An isoleucine on a loop of the target, an HNH domain-containing protein from Clostridia, offers a binder both a branched hydrophobic side chain and a polar backbone. The starting design, an 80-residue minibinder, lays two helices across this loop and the neighbouring target helices. All structures and binding outcomes here come from a model's predictions, not from experiments.

Target sequence: MKQRDKERYRIYDQNARDQKSKTFYDSREWQLTRSDILSVCGIDVYVYMTEGVILAADTVHHIIPLKEAWDKRCDKQNLMPLHHDTHSKIEQMYKKERPVMEKKLAKMLVDFYTQTGGAV

Starting design: MTREERYARLKRYFDAYFGLQMAAAAVGALLNDRRKELRKAGRLGAEYEEVKELIKATNEYWYRVNKPKMKVKARMDALQ

A model of the two together, with the target as the first chain:
């Protein structure tokens, strides 16, 4: 495959995955999942676990991004409720050390559910 | 009562519990702001300790409400 063909293929592949993510975020499946997470937990898990503060959540963060694990797009254990300021802070941390942050947040979410009785 | 009616009744209970938890979160945020203000000012005496105690009480309230809320949630999930 010539180098120009590889670059054109890469552009098409990126565009297809970007559209898939956009379609998902607009989907009823996502809107119901997001609403369920926020109405069930309701607080920023990161701030609670790191600072011991109950702060209202208004966004849901994919710990493993859609592009890396599509099958986990609605997996409760991959979805962390956050305040939008916290979400922005975490996105900056992902730019520097994403694999470390993914493991840290996954464990943190499991620990949170354990501390709150698994919500049952 | 229909399945839809049972779900709607449970949802009214769930939303009420959730409302109590969100009120606790609002109070907790204000108390944490006050705790930070006192710390920055070096005022770590009786008021600082009282604010920390109120934060703990607010967290405990949130947890206490969470138990019945999540029982209702489980019943709602069983109807789906």
């Amino acid at each position: 495959m010539k180098q120009r063909d590889k670059e054109r293929y890469r552009i098409y592949d990126q565009n297809a995955r970007d559209q898939k993510s956009k379609t998902f975020y607009d989907s009823r499946e996502w809107q119901l999942t997001r609403s369920d997470i926020l109405s069930v937990c309701g607080i920023d898990v990161y701030v609670y676990m790191t600072e011991g503060v109950i702060l209202a959540a208004d966004t849901v963060h994919h710990i493993i991004p859609l592009k890396e694990a599509w099958d986990k797009r609605c997996d409760k254990q991959n979805l962390m409720p956050l305040h939008h300021d916290t979400h922005s802070k975490i996105e900056q941390m992902y730019k520097k050390e994403r694999p470390v942050m993914e493991k840290k947040l996954a464990k943190m979410l499991v620990d949170f559910y354990t501390q709150t009785g698994g919500a049952v | 009562m229909t399945r839809e009616e049972r779900y709607a009744r449970l949802k009214r209970y769930f939303d009420a519990y959730f409302g109590l938890q969100m009120a606790a979160a609002a109070v907790g945020a204000l108390l944490n702001d006050r705790r930070k203000e006192l710390r920055k000012a070096g005022r770590l005496g009786a008021e600082y300790e009282e604010v920390k105690e109120l934060i703990k009480a607010t967290n405990e309230y949130w947890y206490r409400v969470n138990k019945p809320k999540m029982k209702v949630k489980a019943r709602m999930d069983a109807l789906q």

That isoleucine, Ile54, meets binder Ala25, Asn59 and Trp62. Binder Tyr63 hydrogen-bonds to target Tyr48, while binder Phe14, Met70 and Lys73 surround target Val40. Each candidate makes replacements in the working design, the best binder so far.

Changing lysine 69 to alanine leaves computed binding about the same. The lysine, on the second helix, donates a hydrogen bond to the backbone of target Val40. Alanine makes no lasting contact and the binder shifts, so the bond appears dispensable in this setting. The working design keeps lysine.

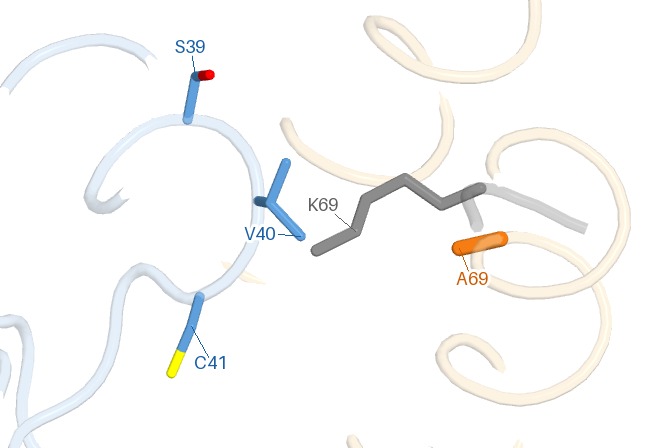
Lysine 69 to alanine near target Ser39 and Val40, with the old side chain gray, the new one orange and target residues blue. Each close-up shows one of several predicted models, with close polar atoms joined by dashes; a bond that most other predictions lack is treated as absent in the text.

With methionine 70 to valine and lysine 73 to valine, computed binding goes down. Both original side chains rest on target Val40, and the model cannot place the candidate reliably. Valine may be too short, and it favors helices less. Neither replacement is kept.

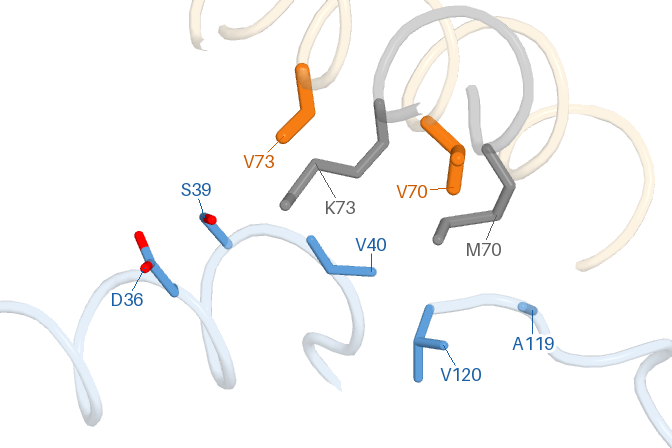
Methionine 70 to valine and lysine 73 to valine near target Asp36 and Val40.

Alanine 25 to tryptophan makes the design far less likely to bind, by the model. This first-helix alanine sits against target Ile54, where an indole ring probably lacks room. No dependable arrangement of the complex emerges, and alanine stays.

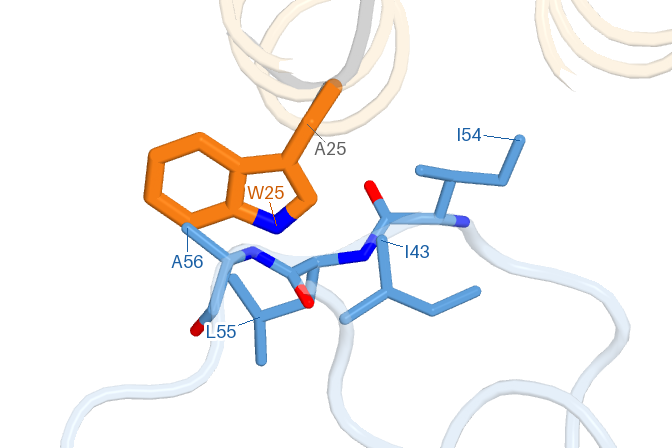
Alanine 25 to tryptophan, overlaid on the earlier pose, near target Ile43 and Ile54.

Pairing glutamine 21 to lysine with lysine 73 to alanine sends computed binding sharply down. Binder Gln21 has no consistent target partner, whereas Lys73 leans on target Val40. Lost packing could contribute, but the candidate's placement is too uncertain to tell, and it is set aside.

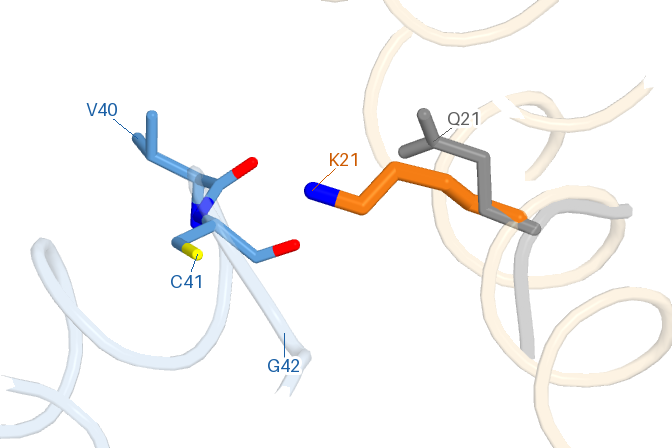
Glutamine 21 to lysine, overlaid on the earlier pose, near target Val40, Cys41 and Gly42.

The candidate with phenylalanine 18 to leucine and lysine 73 to glycine is expected to be a much weaker binder. It gives up a ring lying on target Ser39 and Gly42 and a side chain touching target Val40, and glycine may also loosen the helix. With no trustworthy complex to separate these effects, the cause stays open. Both replacements are dropped.

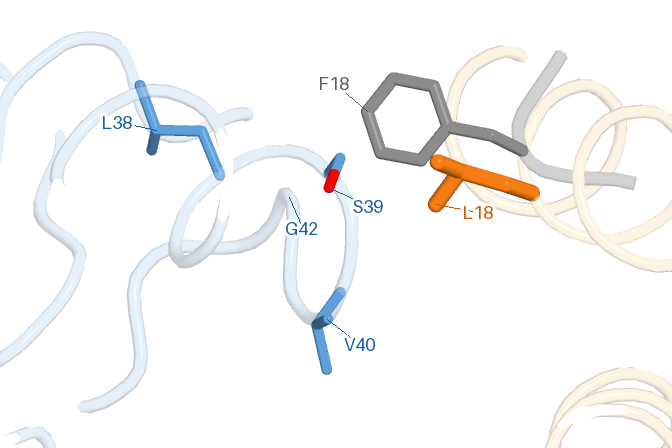
Phenylalanine 18 to leucine near target Ser39 and Gly42.

Asparagine 66 to glutamine raises computed binding. The asparagine, on the second helix, only grazes target Thr116. Glutamine hydrogen-bonds to the backbone of target Val40, presumably because its extra methylene lets the amide reach, and binder Lys69 gains a bond to the backbone of target Ser39. This becomes the working design.

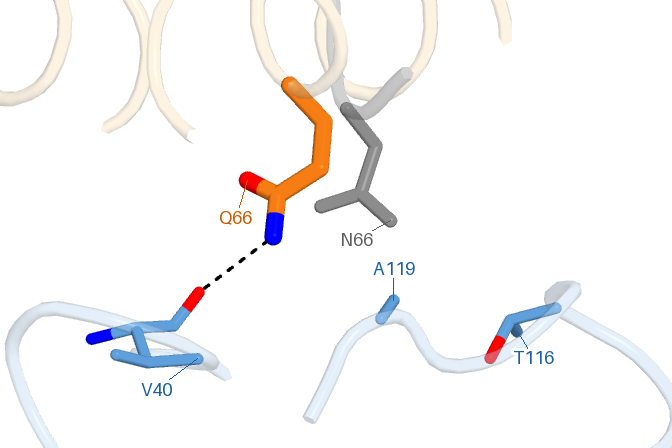
Asparagine 66 to glutamine among target Val40, Thr116 and Ala119.

Combining asparagine 59 to histidine with tyrosine 63 to phenylalanine makes binding more likely, by the model. Histidine retains the hydrogen bond to the backbone of target Gly52, adds one to that of Ile54 and covers more of the loop. Phenylalanine loses the hydroxyl's bond to target Tyr48 but still lies against Tyr48 and Thr116. Both are carried forward, though this comparison cannot apportion the credit.

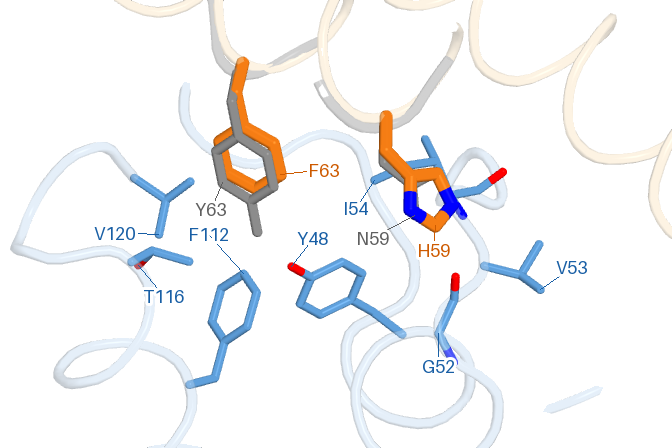
Asparagine 59 to histidine and tyrosine 63 to phenylalanine near target Tyr48, Gly52, Ile54 and Thr116.

On changing histidine 59 to asparagine, computed binding goes up greatly. The smaller amide holds the same backbone bonds to target Gly52 and Ile54 with less packing, and binder Asn32 gains a hydrogen bond to target Glu51. This new working design differs from the earlier glutamine 66 candidate only by Phe63, which isolates phenylalanine as an improvement over tyrosine. Perhaps the hydroxyl costs more to remove from water than its bond repays.

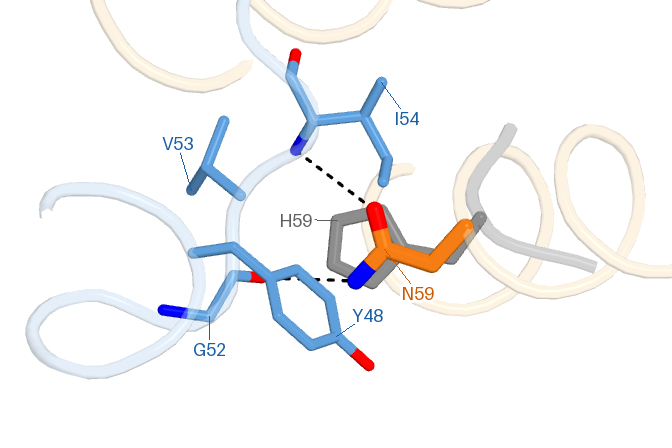
Histidine 59 to asparagine beside target Gly52, Val53 and Ile54.

Isoleucine 55 to methionine together with lysine 69 to valine gives a far weaker predicted binder. Position 55 only brushes the target loop either way. Valine cannot make lysine's bonds to the backbone of target Ser39 and Val40, and polar links to target Glu51 and Ile54 vanish too. Since alanine was tolerated at 69 earlier, losing lysine may not be the whole explanation. The working design stands.

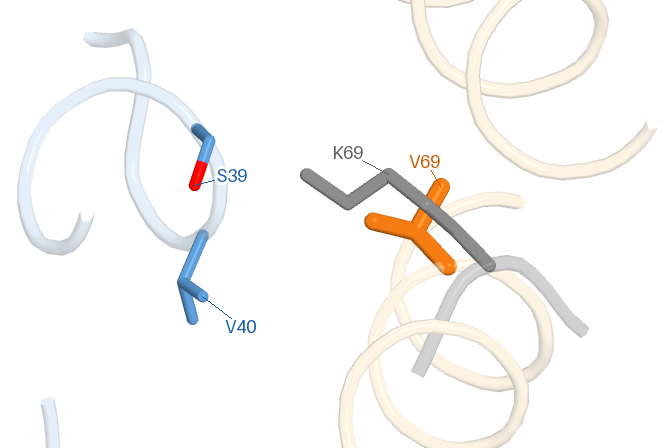
Lysine 69 to valine beside target Ser39 and Val40.

With phenylalanine 14 to threonine and alanine 29 to leucine, both on the first helix, computed binding falls. Leucine settles against target Leu55, but threonine loses the ring's contact with target Ser39. Binder Phe18 also leaves that serine, and binder Asn59 loses its bond to target Ile54. The losses seem to outweigh the gain, and the pair is discarded.

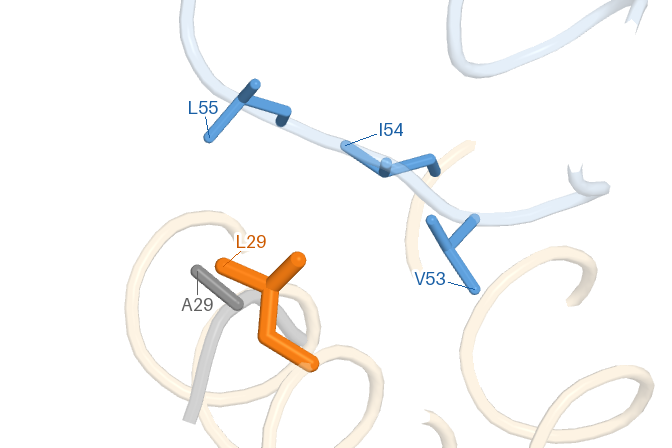
Alanine 29 to leucine beside target Val53, Ile54 and Leu55.

A candidate carrying alanine 25 to valine and phenylalanine 63 to arginine is less likely to bind, by the model. Valine extends alanine's contact with target Ala56 to Ile54 and Leu55. Arginine hydrogen-bonds to target Tyr48 but forfeits the ring's packing there and on Thr116, plausibly a poor trade. Links to target Glu51 also disappear, and neither replacement is retained.

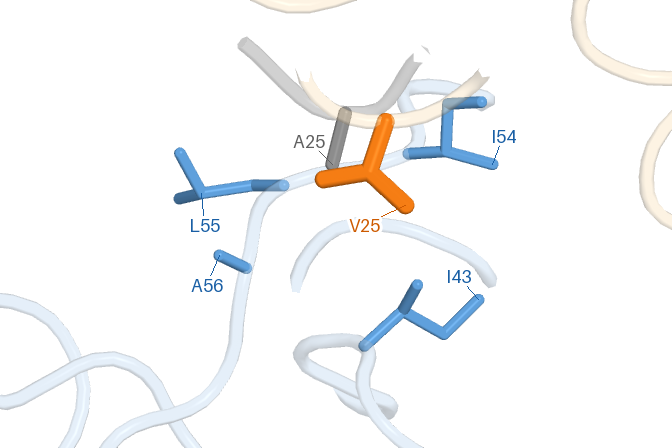
Alanine 25 to valine near target Ile54, Leu55 and Ala56.

Arginine 9 to glutamate with asparagine 32 to histidine is expected to give a stronger binder. Position 9 has no stable target contact in either form. Histidine exchanges a hydrogen bond to target Glu51 for packing against Glu51 and Val53. Binder Arg35 now bonds to that glutamate's backbone, and binder Arg39 takes over from Lys36 in pairing with its charge. The contacts point toward histidine, but an effect of Glu9 cannot be excluded. Both enter the working design.

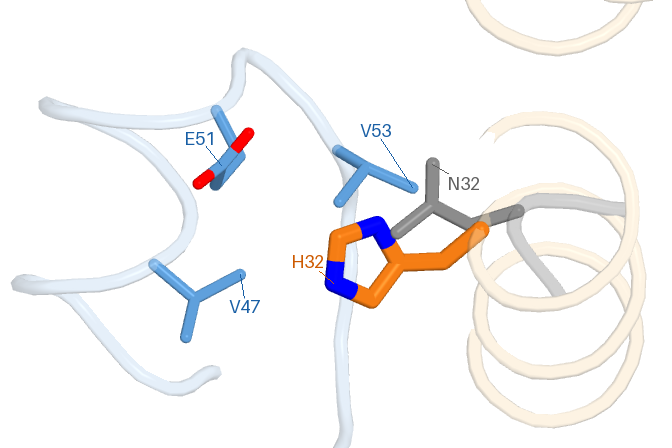
Asparagine 32 to histidine near target Val47, Glu51 and Val53.

After glycine 28 to glutamate and histidine 32 to threonine, computed binding drops steeply. Glutamate presses on target Val53 and Ile54, which glycine scarcely reaches, and bonds to the Ile54 backbone. Threonine, however, only skims target Val53, and binder Arg35 and Arg39 release target Glu51. Either a charge crowded against hydrophobic residues or the missing ring could be responsible. The candidate is rejected.

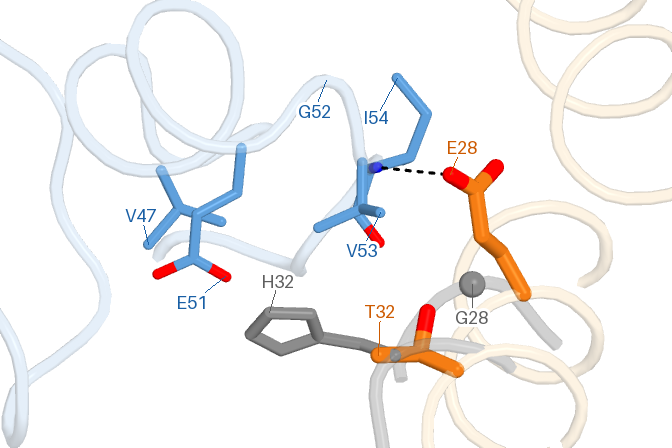
Glycine 28 to glutamate and histidine 32 to threonine near target Glu51, Val53 and Ile54.

Tryptophan 62 to leucine leaves the design much less likely to bind, by the model. The indole spans target Ile43, Ile54 and Val120, while leucine reaches only the isoleucines. Contacts with target Glu51 are lost as well, suggesting that the large ring helps seat the whole binder. Tryptophan remains.

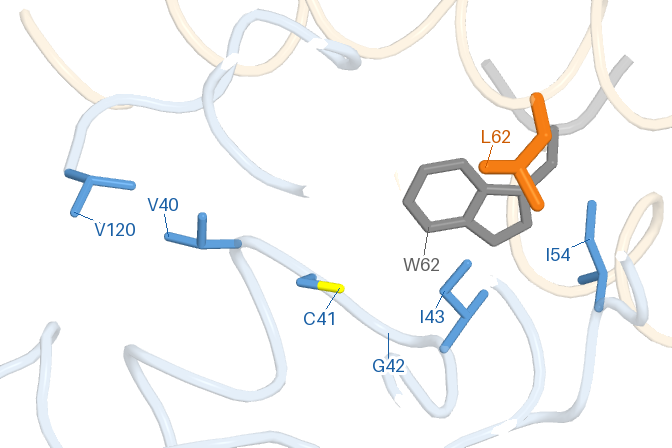
Tryptophan 62 to leucine among target Ile43, Ile54 and Val120.

Phenylalanine 63 to serine lowers computed binding. Small, polar serine fails to replace the ring against target Tyr48 and Thr116, and binder Asn59 stops packing against target Ile54. This patch seems to prefer a broad nonpolar face, and phenylalanine is kept.

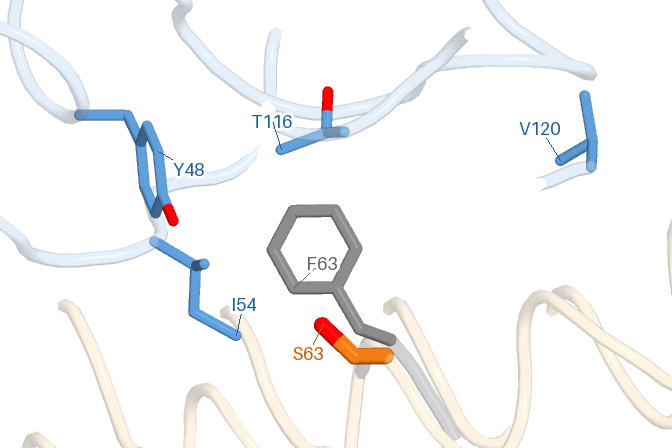
Phenylalanine 63 to serine near target Tyr48 and Thr116.

Histidine 32 to leucine makes little difference to predicted binding. Both side chains lie against target Glu51 and Val53, so filling this space probably matters more than histidine's polar atoms do. The working design retains histidine.

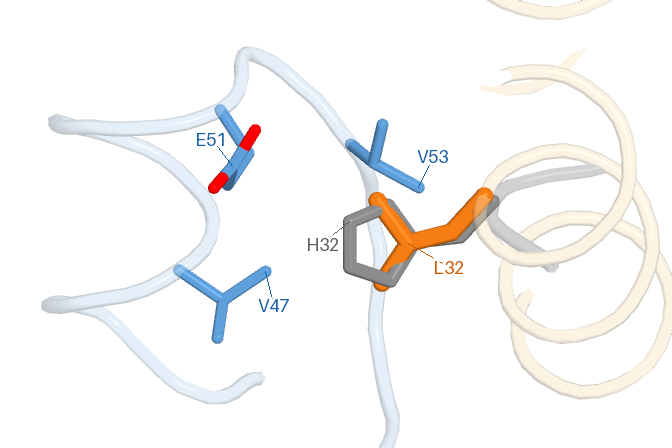
Histidine 32 to leucine near target Val47, Glu51 and Val53.

With lysine 73 to tyrosine, the design is about as likely to bind, by the model. Tyrosine preserves the contact with target Val40 and substitutes a hydrogen bond for lysine's salt bridge to target Asp36, apparently an even exchange. Lysine stays.

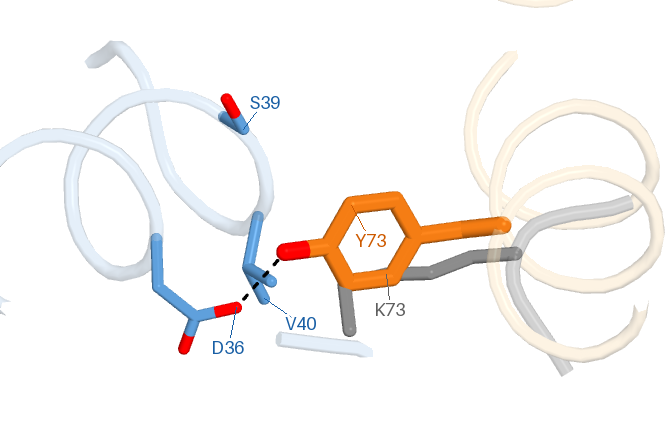
Lysine 73 to tyrosine near target Asp36 and Val40.

The best design overall carries arginine 9 to glutamate, asparagine 32 to histidine, tyrosine 63 to phenylalanine and asparagine 66 to glutamine. It is expected to be a far stronger binder than the start, and its interface is predicted with confidence.

Its sequence: MTREERYAELKRYFDAYFGLQMAAAAVGALLHDRRKELRKAGRLGAEYEEVKELIKATNEYWFRVQKPKMKVKARMDALQ

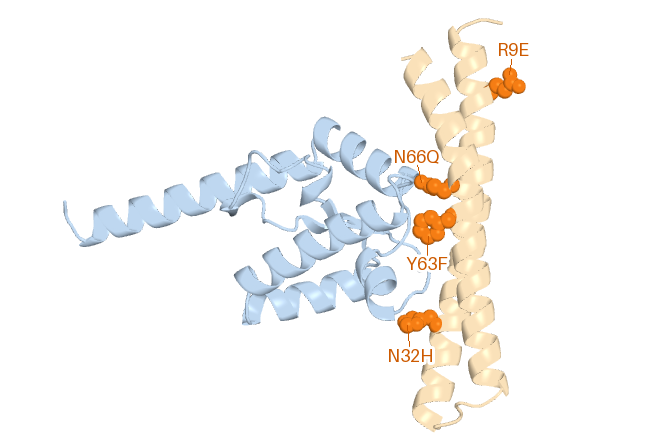
The final complex, with the target pale blue, the binder pale orange and side chains that differ from the start as orange spheres.

Against this target, the predictions favor an aromatic centre on the binder: Trp62 across target Ile43, Ile54 and Val120, and Phe63 on target Tyr48 and Thr116. Beside it they favor amides that reach the target's backbone, with binder Asn59 bonding to Gly52 and Ile54, and binder Gln66 to Val40 and Ala119. At one edge, histidine or leucine at binder position 32 covers target Glu51 and Val53, with nearby arginines engaging the glutamate. At the other, a long side chain with a polar tip at 73, lysine or tyrosine, serves target Val40 and Asp36.

The predictions argue against tryptophan at binder position 25, leucine at 62, and serine or tyrosine at 63. Shortening binder residues 14, 18, 70 or 73, or placing glutamate at 28, also looks unfavorable, although that evidence comes only from paired replacements.